# Side-chain swaps in a minibinder against a bacterial GAF domain-containing protein

The target is a bacterial GAF domain-containing protein.

Target sequence: MSPEELSYLIPEDVLARLREVASAPNAKERLPFEVVHILKNNYPYYDWVGIYNLEEDDTLVLGPFLGKPSPHTRIKTDSGICGAAVREEQTIIIDDVNADPRYLACSLETKSEIVVPIFKNGVVVGEIDIDSHKHAAFTEVDRKLLEEIAVILSQVY

Starting binder: DREYRIEILNVLYQFAVEYAKNEDEFDELMYELFEEVSNEALKKIKEPDEEDVKKLFDKIVEKKQ

Structure prediction before any mutation:
């Protein structure tokens, strides 16, 4: 079954399913993998989806992901768009990564990116990172959904 | 260790995504993967070698058959 055949869940249905997973006994490790799966499978323009976890040494360490393997499995918080999202403590949407000097090049195909921090008790503990091969792929609709997913994810941090 | 565990889980996860035919099967398979990937199973895999991880995945699938 192709991703395009599965891309019809509305945001409310995505959130409902993830809340069900978050309520399961094995949610602690399972939920991040399910988030990556439903996002990658439901939105054809999400060409790479991953979750980074912020470690004590100010390093973002890649957890679950789908898409072409990234060379950036460990990112210091002073680097890249992912680092900027941690330092600025807010979602960052980049319509054209090749026009942004913060971008850490990982794929020639990537055109745009959204990075959404995950907060636990007001502190960034990780982030959702999504790349697209389309310019300006991410809008406020994506931002709203992903920020709500980040709240659900915070339950397992 | 935790980073090593995540590396193994990511490889198993990639196999599960390609194997499952629908969301219900994927959910069942993920449940089984997280039940089967114990610390003892990880001790048998000294490196996150795709071939050795595939053998673990195949055993999990065979138990479901």
């Amino acid at each position: 079954m192709s991703p395009e055949e599965l891309s019809y869940l509305i945001p409310e249905d995505v959130l409902a399913r993830l809340r069900e997973v978050a309520s399961a006994p094995n949610a602690k490790e399972r939920l991040p993998f399910e988030v990556v799966h439903i996002l990658k499978n439901n939105y054809p323009y999400y060409d790479w989806v991953g979750i980074y976890n912020l470690e004590e040494d100010d390093t973002l360490v890649l957890g679950p992901f789908l898409g072409k393997p990234s060379p950036h499995t460990r990112i210091k918080t002073d680097s890249g768009i992912c680092g900027a999202a941690v330092r600025e403590e807010q979602t960052i949407i980049i319509d054209d990564v090749n026009a942004d000097p913060r971008y850490l090049a990982c794929s020639l195909e990537t055109k745009s990116e959204i990075v959404v921090p995950i907060f636990k008790n007001g502190v960034v503990v990780g982030e959702i990172d999504i790349d697209s091969h389309k310019h300006a792929a991410f809008t406020e609709v994506d931002r709203k959904l992903l920020e709500e997913i980040a709240v659900i994810l915070s339950q397992v941090y | 260790d935790r980073e090593y565990r995540i590396e193994i889980l990511n490889v198993l996860y990639q196999f599960a995504v390609e194997y499952a035919k629908n969301e219900d099967e994927f959910d069942e398979l993920m449940y089984e993967l997280f039940e089967e990937v114990s610390n003892e199973a990880l001790k048998k895999i000294k490196e996150p070698d795709e071939e050795d991880v595939k053998k673990l995945f195949d055993k999990i699938v065979e138990k479901k058959q």

Nothing here is measured: all structures and effects on binding are computed predictions.

## Helix 2 beside target Glu29 and Arg30

Step 1 swaps F34I in binder helix 2 and E62K in helix 4, and the predicted effect is positive. The starting binder has no reliable placement, whereas the variant rests Ile34 against target Glu29 and Arg30, probably along their hydrocarbon stems. Binder Lys62 makes no lasting contact, though neither swap is tested alone. Both enter the parent, the best design so far, on which each step builds.

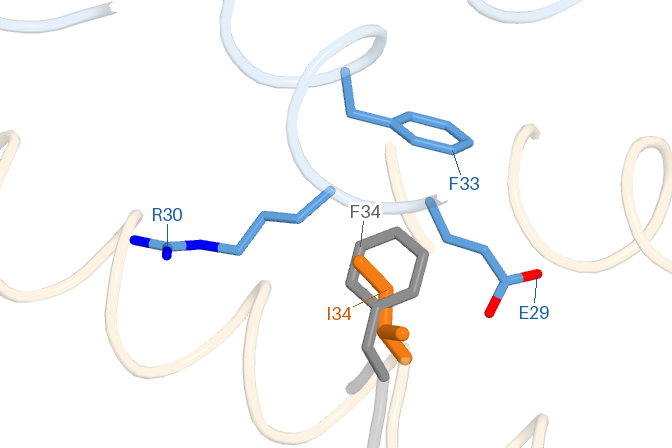
F34I with target Glu29, Arg30 and Phe33; close-ups show the old side chain gray, the new one orange and target residues blue. In every panel, a dashed line is a polar contact in that particular model; the discussion ignores those that don't recur across predictions.

## Helix 1 and the surface around target Phe33

Step 2, Y13W with D27E, is inferior to the parent by the score. In the parent, Tyr13 of helix 1 lies against target Phe33, Val36, His37 and Leu66 and hydrogen-bonds to the backbone of Phe33 and His37. Binder Asp27 forms a salt bridge with target Arg17. The variant cannot be placed reliably, perhaps because one or both larger side chains fit poorly.

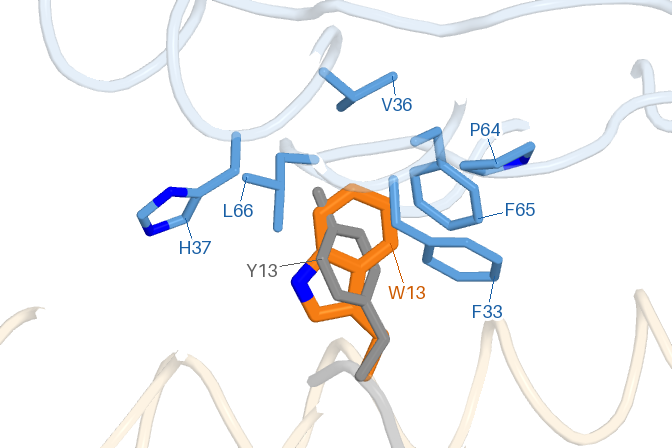
Y13W among target Phe33, Val36, His37 and Leu66.

In step 3, R5Y, N10P and Y13F make the modelled interaction weaker, with an uncertain pose. The parent's Arg5 pairs with target Glu29, and its Asn10 hydrogen-bonds to the target backbone at Gly63 and Phe65. Tyrosine lacks arginine's charge, and proline donates no hydrogen bond and may distort helix 1, but the swaps' effects cannot be separated.

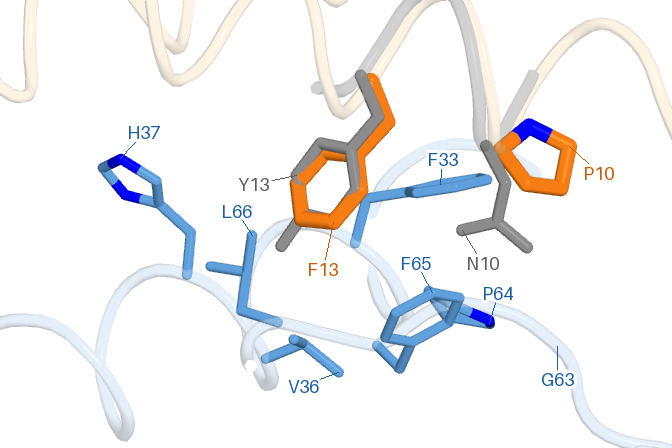
Y13F and N10P with target Phe33, His37, Gly63 and Phe65.

Step 4, N10F alone, is predicted to be damaging. A phenyl ring cannot reproduce the hydrogen bonds from binder Asn10 to the target backbone, and no dependable pose emerges. The site appears to suit a small polar side chain.

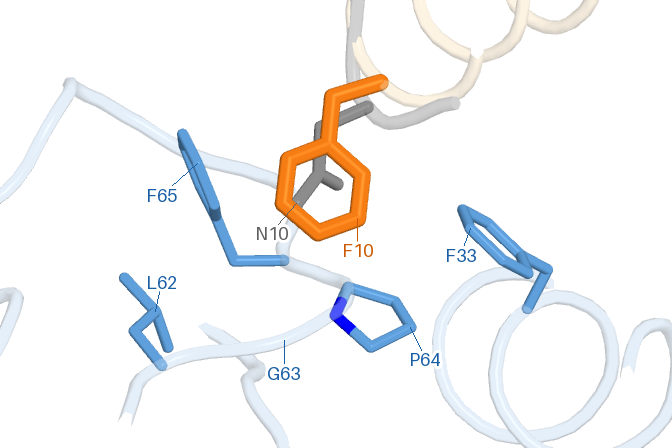
N10F beside target Gly63, Pro64 and Phe65.

Step 5 combines Y13R and F26Y, with a strongly negative predicted effect. Arginine brings charge to the largely nonpolar patch under binder Tyr13, while F26Y adds a hydroxyl to a ring that touches target Glu34 and His37. Either could account for the unresolved placement.

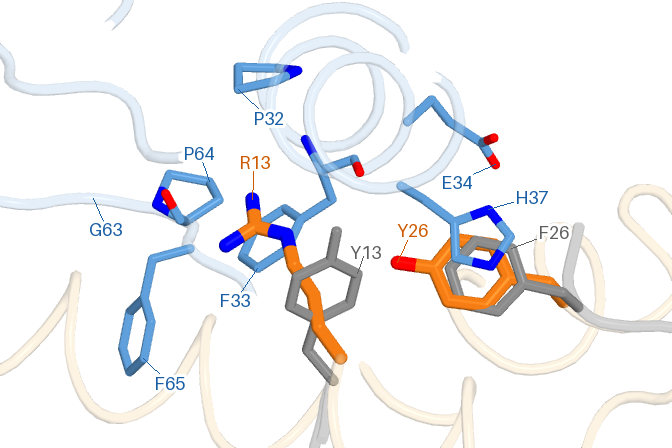
Y13R and F26Y, overlaid on the parent's pose, with target Phe33, Glu34 and His37.

With L9K in step 6, the modelled interaction gets much weaker. Binder Leu9 sits against the ring of target Phe33, and the lysine variant finds no convincing position. The likely cause is the cost of putting a charge against a hydrophobic surface.

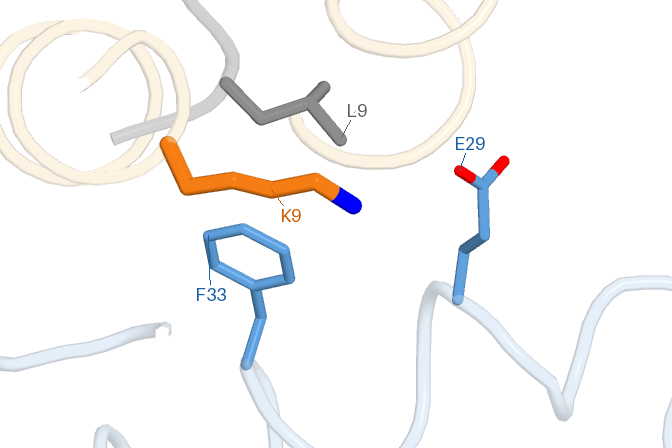
L9K, overlaid on the parent's pose, with target Glu29 and Phe33.

Step 7, Y13I with E35R, is far inferior by the score and leaves the pose undefined. Branched isoleucine probably cannot cover the patch as the ring of binder Tyr13 does. Binder Glu35 only grazes target Asn26, although reversing its charge may also matter.

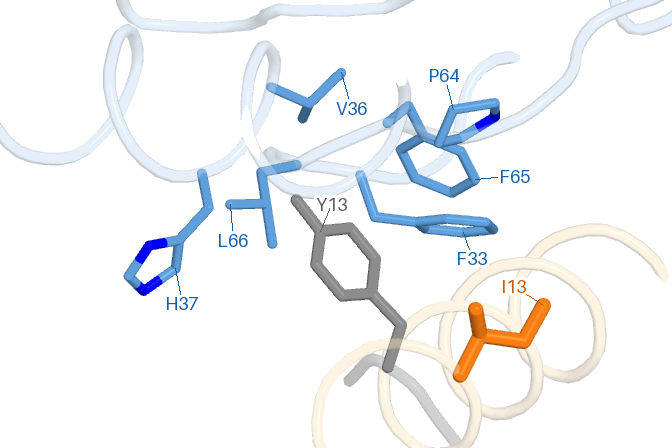
Y13I among target Phe33, Val36, His37 and Leu66.

## The charged rim and its nonpolar neighbours

Step 8 introduces R2V, V17H, F26H and Y31L, a set predicted to be severely damaging. In the parent, Arg2 forms a salt bridge with target Glu55, Val17 meets target Leu66, Phe26 meets target Glu34 and His37, and Tyr31 meets target Asn26. Losing a charge pair and making nonpolar contacts more polar may both hurt, but no trustworthy pose remains to check.

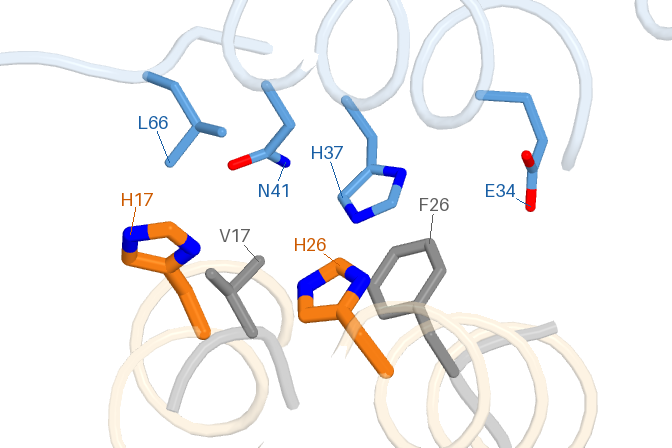
V17H and F26H with target Glu34, His37, Asn41 and Leu66.

For E3R, L9Y and D27G in step 9, the predicted effect is strongly negative. Binder Glu3 touches target Val61 and pairs with target Arg74, so arginine there would face a like charge. D27G removes the bridge to target Arg17, and L9Y may crowd target Phe33. Any of these could underlie the loss of a clear pose.

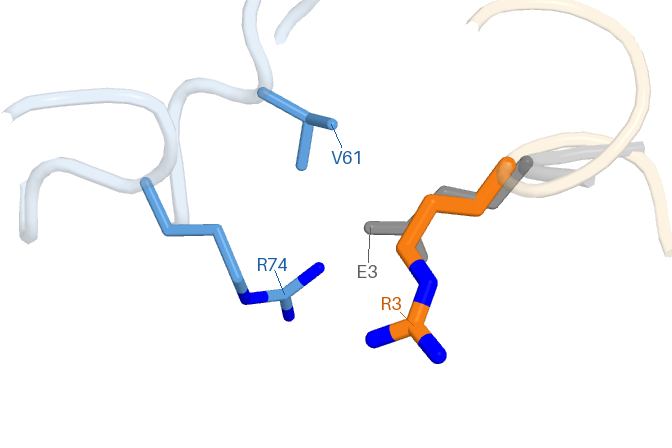
E3R near target Val61 and Arg74.

Step 10 pairs R2M with I34A, and the modelled interaction weakens. Methionine cannot keep the salt bridge to target Glu55, and alanine offers less surface to target Glu29 and Arg30. With the placement in doubt, neither loss can be singled out.

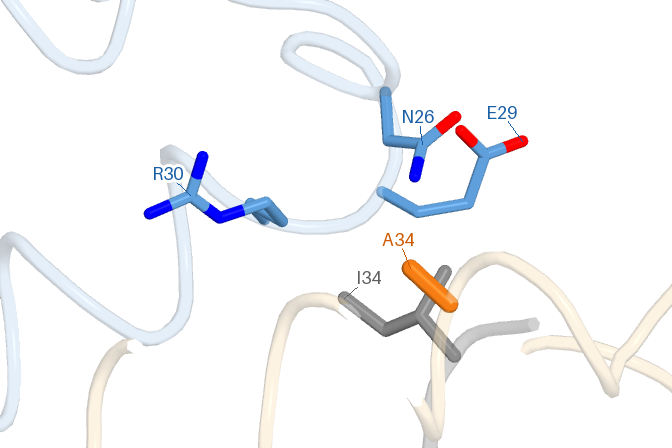
I34A beside target Asn26, Glu29 and Arg30.

Step 11, comprising I6Q, L9K, N10L and Y13M, is inferior by the score and has no reliable pose. It alters much of helix 1's contact face, including Ile6, which rests on target Gly63. L9K is already unfavourable alone, and N10L removes the amide that reaches the target backbone. The contacts do not explain why this set costs less than L9K by itself.

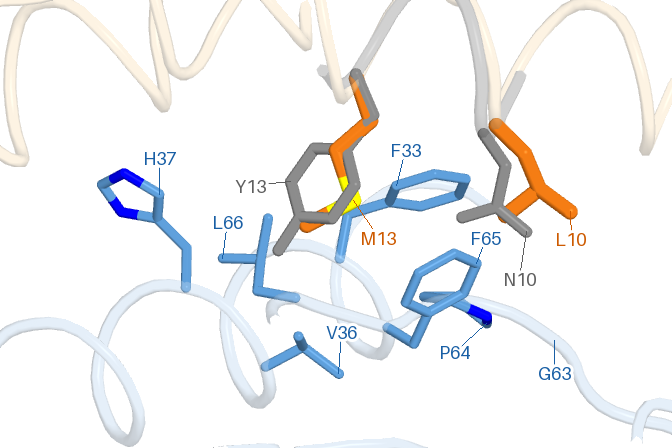
Y13M and N10L with target Phe33, His37, Gly63 and Phe65.

In step 12, E23V is predicted to be damaging. Binder Glu23, in helix 2, hydrogen-bonds to target His37 but lies near the like charge of target Glu34. Valine removes both features and the pose becomes uncertain, suggesting that a polar, helix-friendly residue is worth more here than relief from repulsion.

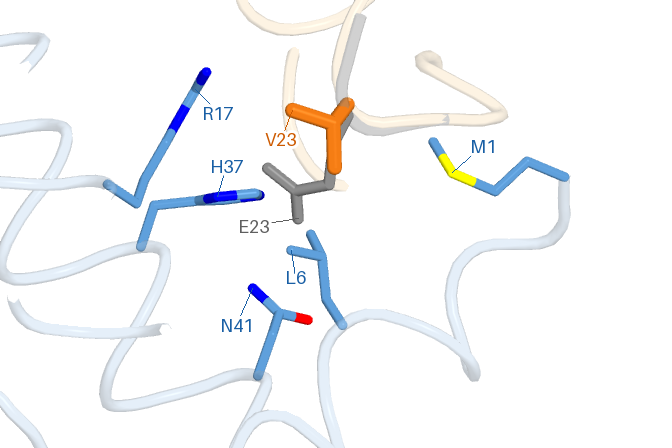
E23V with target Arg17, His37 and Asn41.

## The hydrophobic centre

Step 13 makes Y13F alone, which is far superior by the score and becomes the parent. Binder Phe13 keeps the contacts with target Phe33, Val36, His37 and Leu66 while giving up tyrosine's hydrogen bonds. Those bonds plausibly fail to repay the cost of taking the hydroxyl out of water. The loss in step 3, which included this swap, therefore points to R5Y, N10P or both.

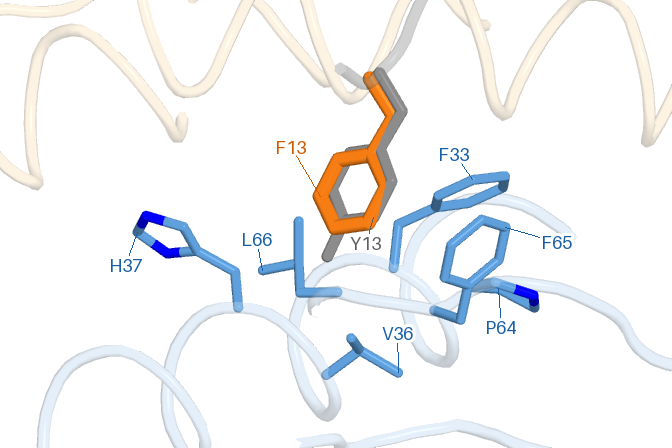
Y13F among target Phe33, Val36, His37 and Leu66.

L9M, in step 14, is predicted to be tolerated, with essentially no change. Methionine lies against target Phe33 as leucine does, consistent with a need for an aliphatic side chain of about this size. The parent keeps Leu9.

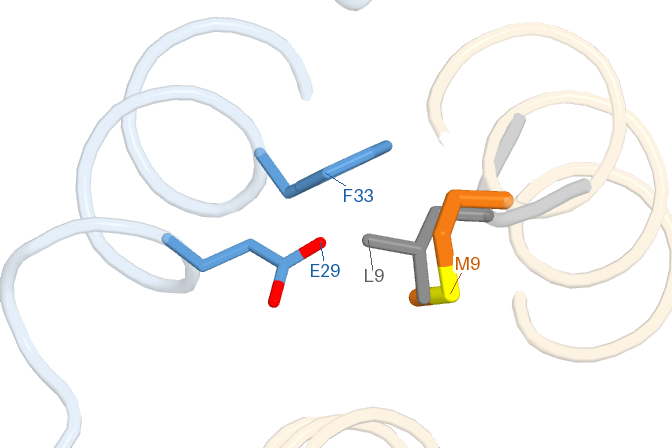
L9M beside target Glu29 and Phe33.

Step 15 brings R5K, N10G, F13M and D27Y, and the modelled interaction gets much weaker, leaving no credible pose. Lysine retains the charge facing target Glu29, but the binder loses its Asn10 amide, its Phe13 ring and the Asp27 bridge to target Arg17. Several of these losses may add up.

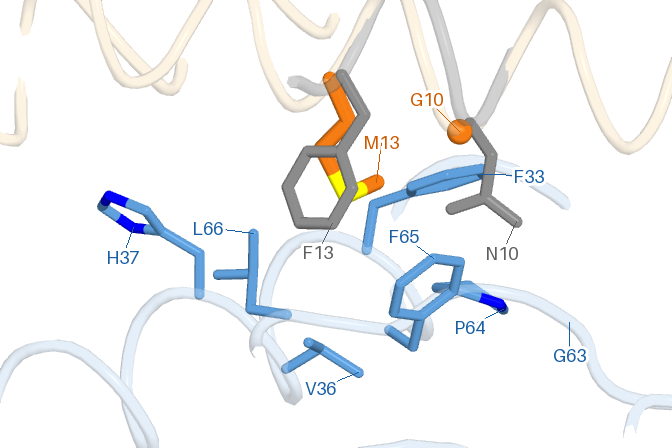
F13M and N10G, overlaid on the parent's pose, with target Phe33, His37, Gly63 and Phe65.

## The edges near target Asn26 and Glu55

Step 16 combines L9M, L29I and Y31D, which is predicted to be advantageous, and all three swaps carry forward. Binder Tyr31 lay against target Asn26 and Arg30, with a backbone hydrogen bond to Asn26. Its replacement, Asp31, hydrogen-bonds to that asparagine and forms a salt bridge with the arginine, which now also pairs with binder Asp27. Binder Met9 still touches target Phe33, and binder Ile29 has no persistent target contact.

Elsewhere, binder Arg5 and Phe26 lose their packing against target Glu29 and Glu34, respectively, and binder Gln14 loses a hydrogen bond to the backbone of target Phe65. Since L9M alone is neutral, the new charge pairs are a plausible source of the gain, but Y31D is not separated from L29I.

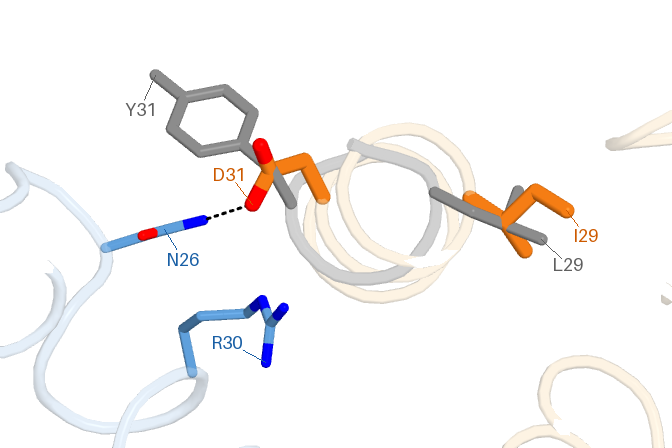
Y31D and L29I with target Asn26 and Arg30.

In step 17, R2K, E32G, K43A and K55P have a positive predicted effect and are kept. Binder Lys2 preserves arginine's salt bridge with target Glu55. The other positions, in helices 2, 3 and 4, make no sustained target contact before or after, so the contacts do not explain the gain.

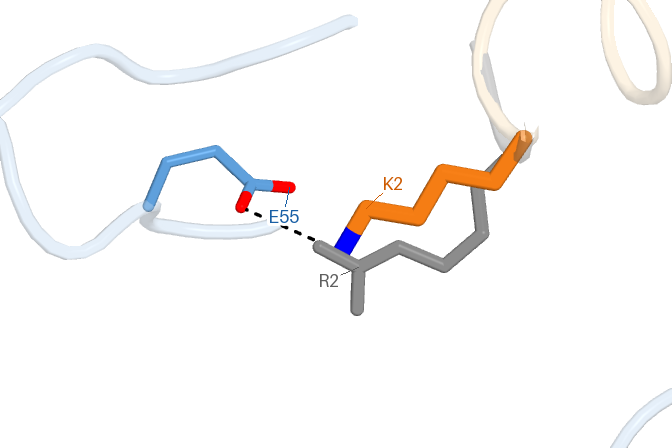
R2K beside target Glu55.

## The interface as a whole

The design from step 17 is the best overall, far superior to the start by the score and with a confidently predicted interface. It carries R2K, L9M, Y13F, L29I, Y31D, E32G, F34I, K43A, K55P and E62K.

Final binder: DKEYRIEIMNVLFQFAVEYAKNEDEFDEIMDGLIEEVSNEALAKIKEPDEEDVKPLFDKIVKKKQ

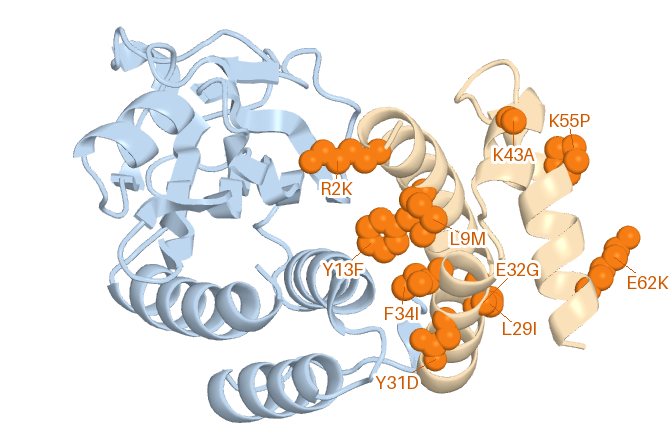
The final complex, with the target pale blue, the binder pale orange and side chains that differ from the start as orange spheres.

The predictions favor a nonpolar centre over target Phe33, Val36, His37 and Leu66. On the binder, this means phenylalanine at position 13 and leucine or methionine at 9, supported by Ile6, Val17, Phe26 and Met30, with Ile34 alongside. Position 10 suits asparagine, which hydrogen-bonds to the target backbone at Gly63 and Phe65.

Around that centre, they favor complementary charges. Basic binder residues at 2 and 5 face target Glu55 and Glu29, glutamate at 3 faces target Arg74, and aspartates at 27 and 31 share target Arg30, with the former also reaching target Arg17.

Single swaps argue against lysine at binder position 9, phenylalanine at 10, valine at 23 and a hydroxyl on the ring at 13. Combined swaps suggest, less firmly, avoiding tryptophan or nonaromatic residues at 13 and the removal of the rim's salt bridges.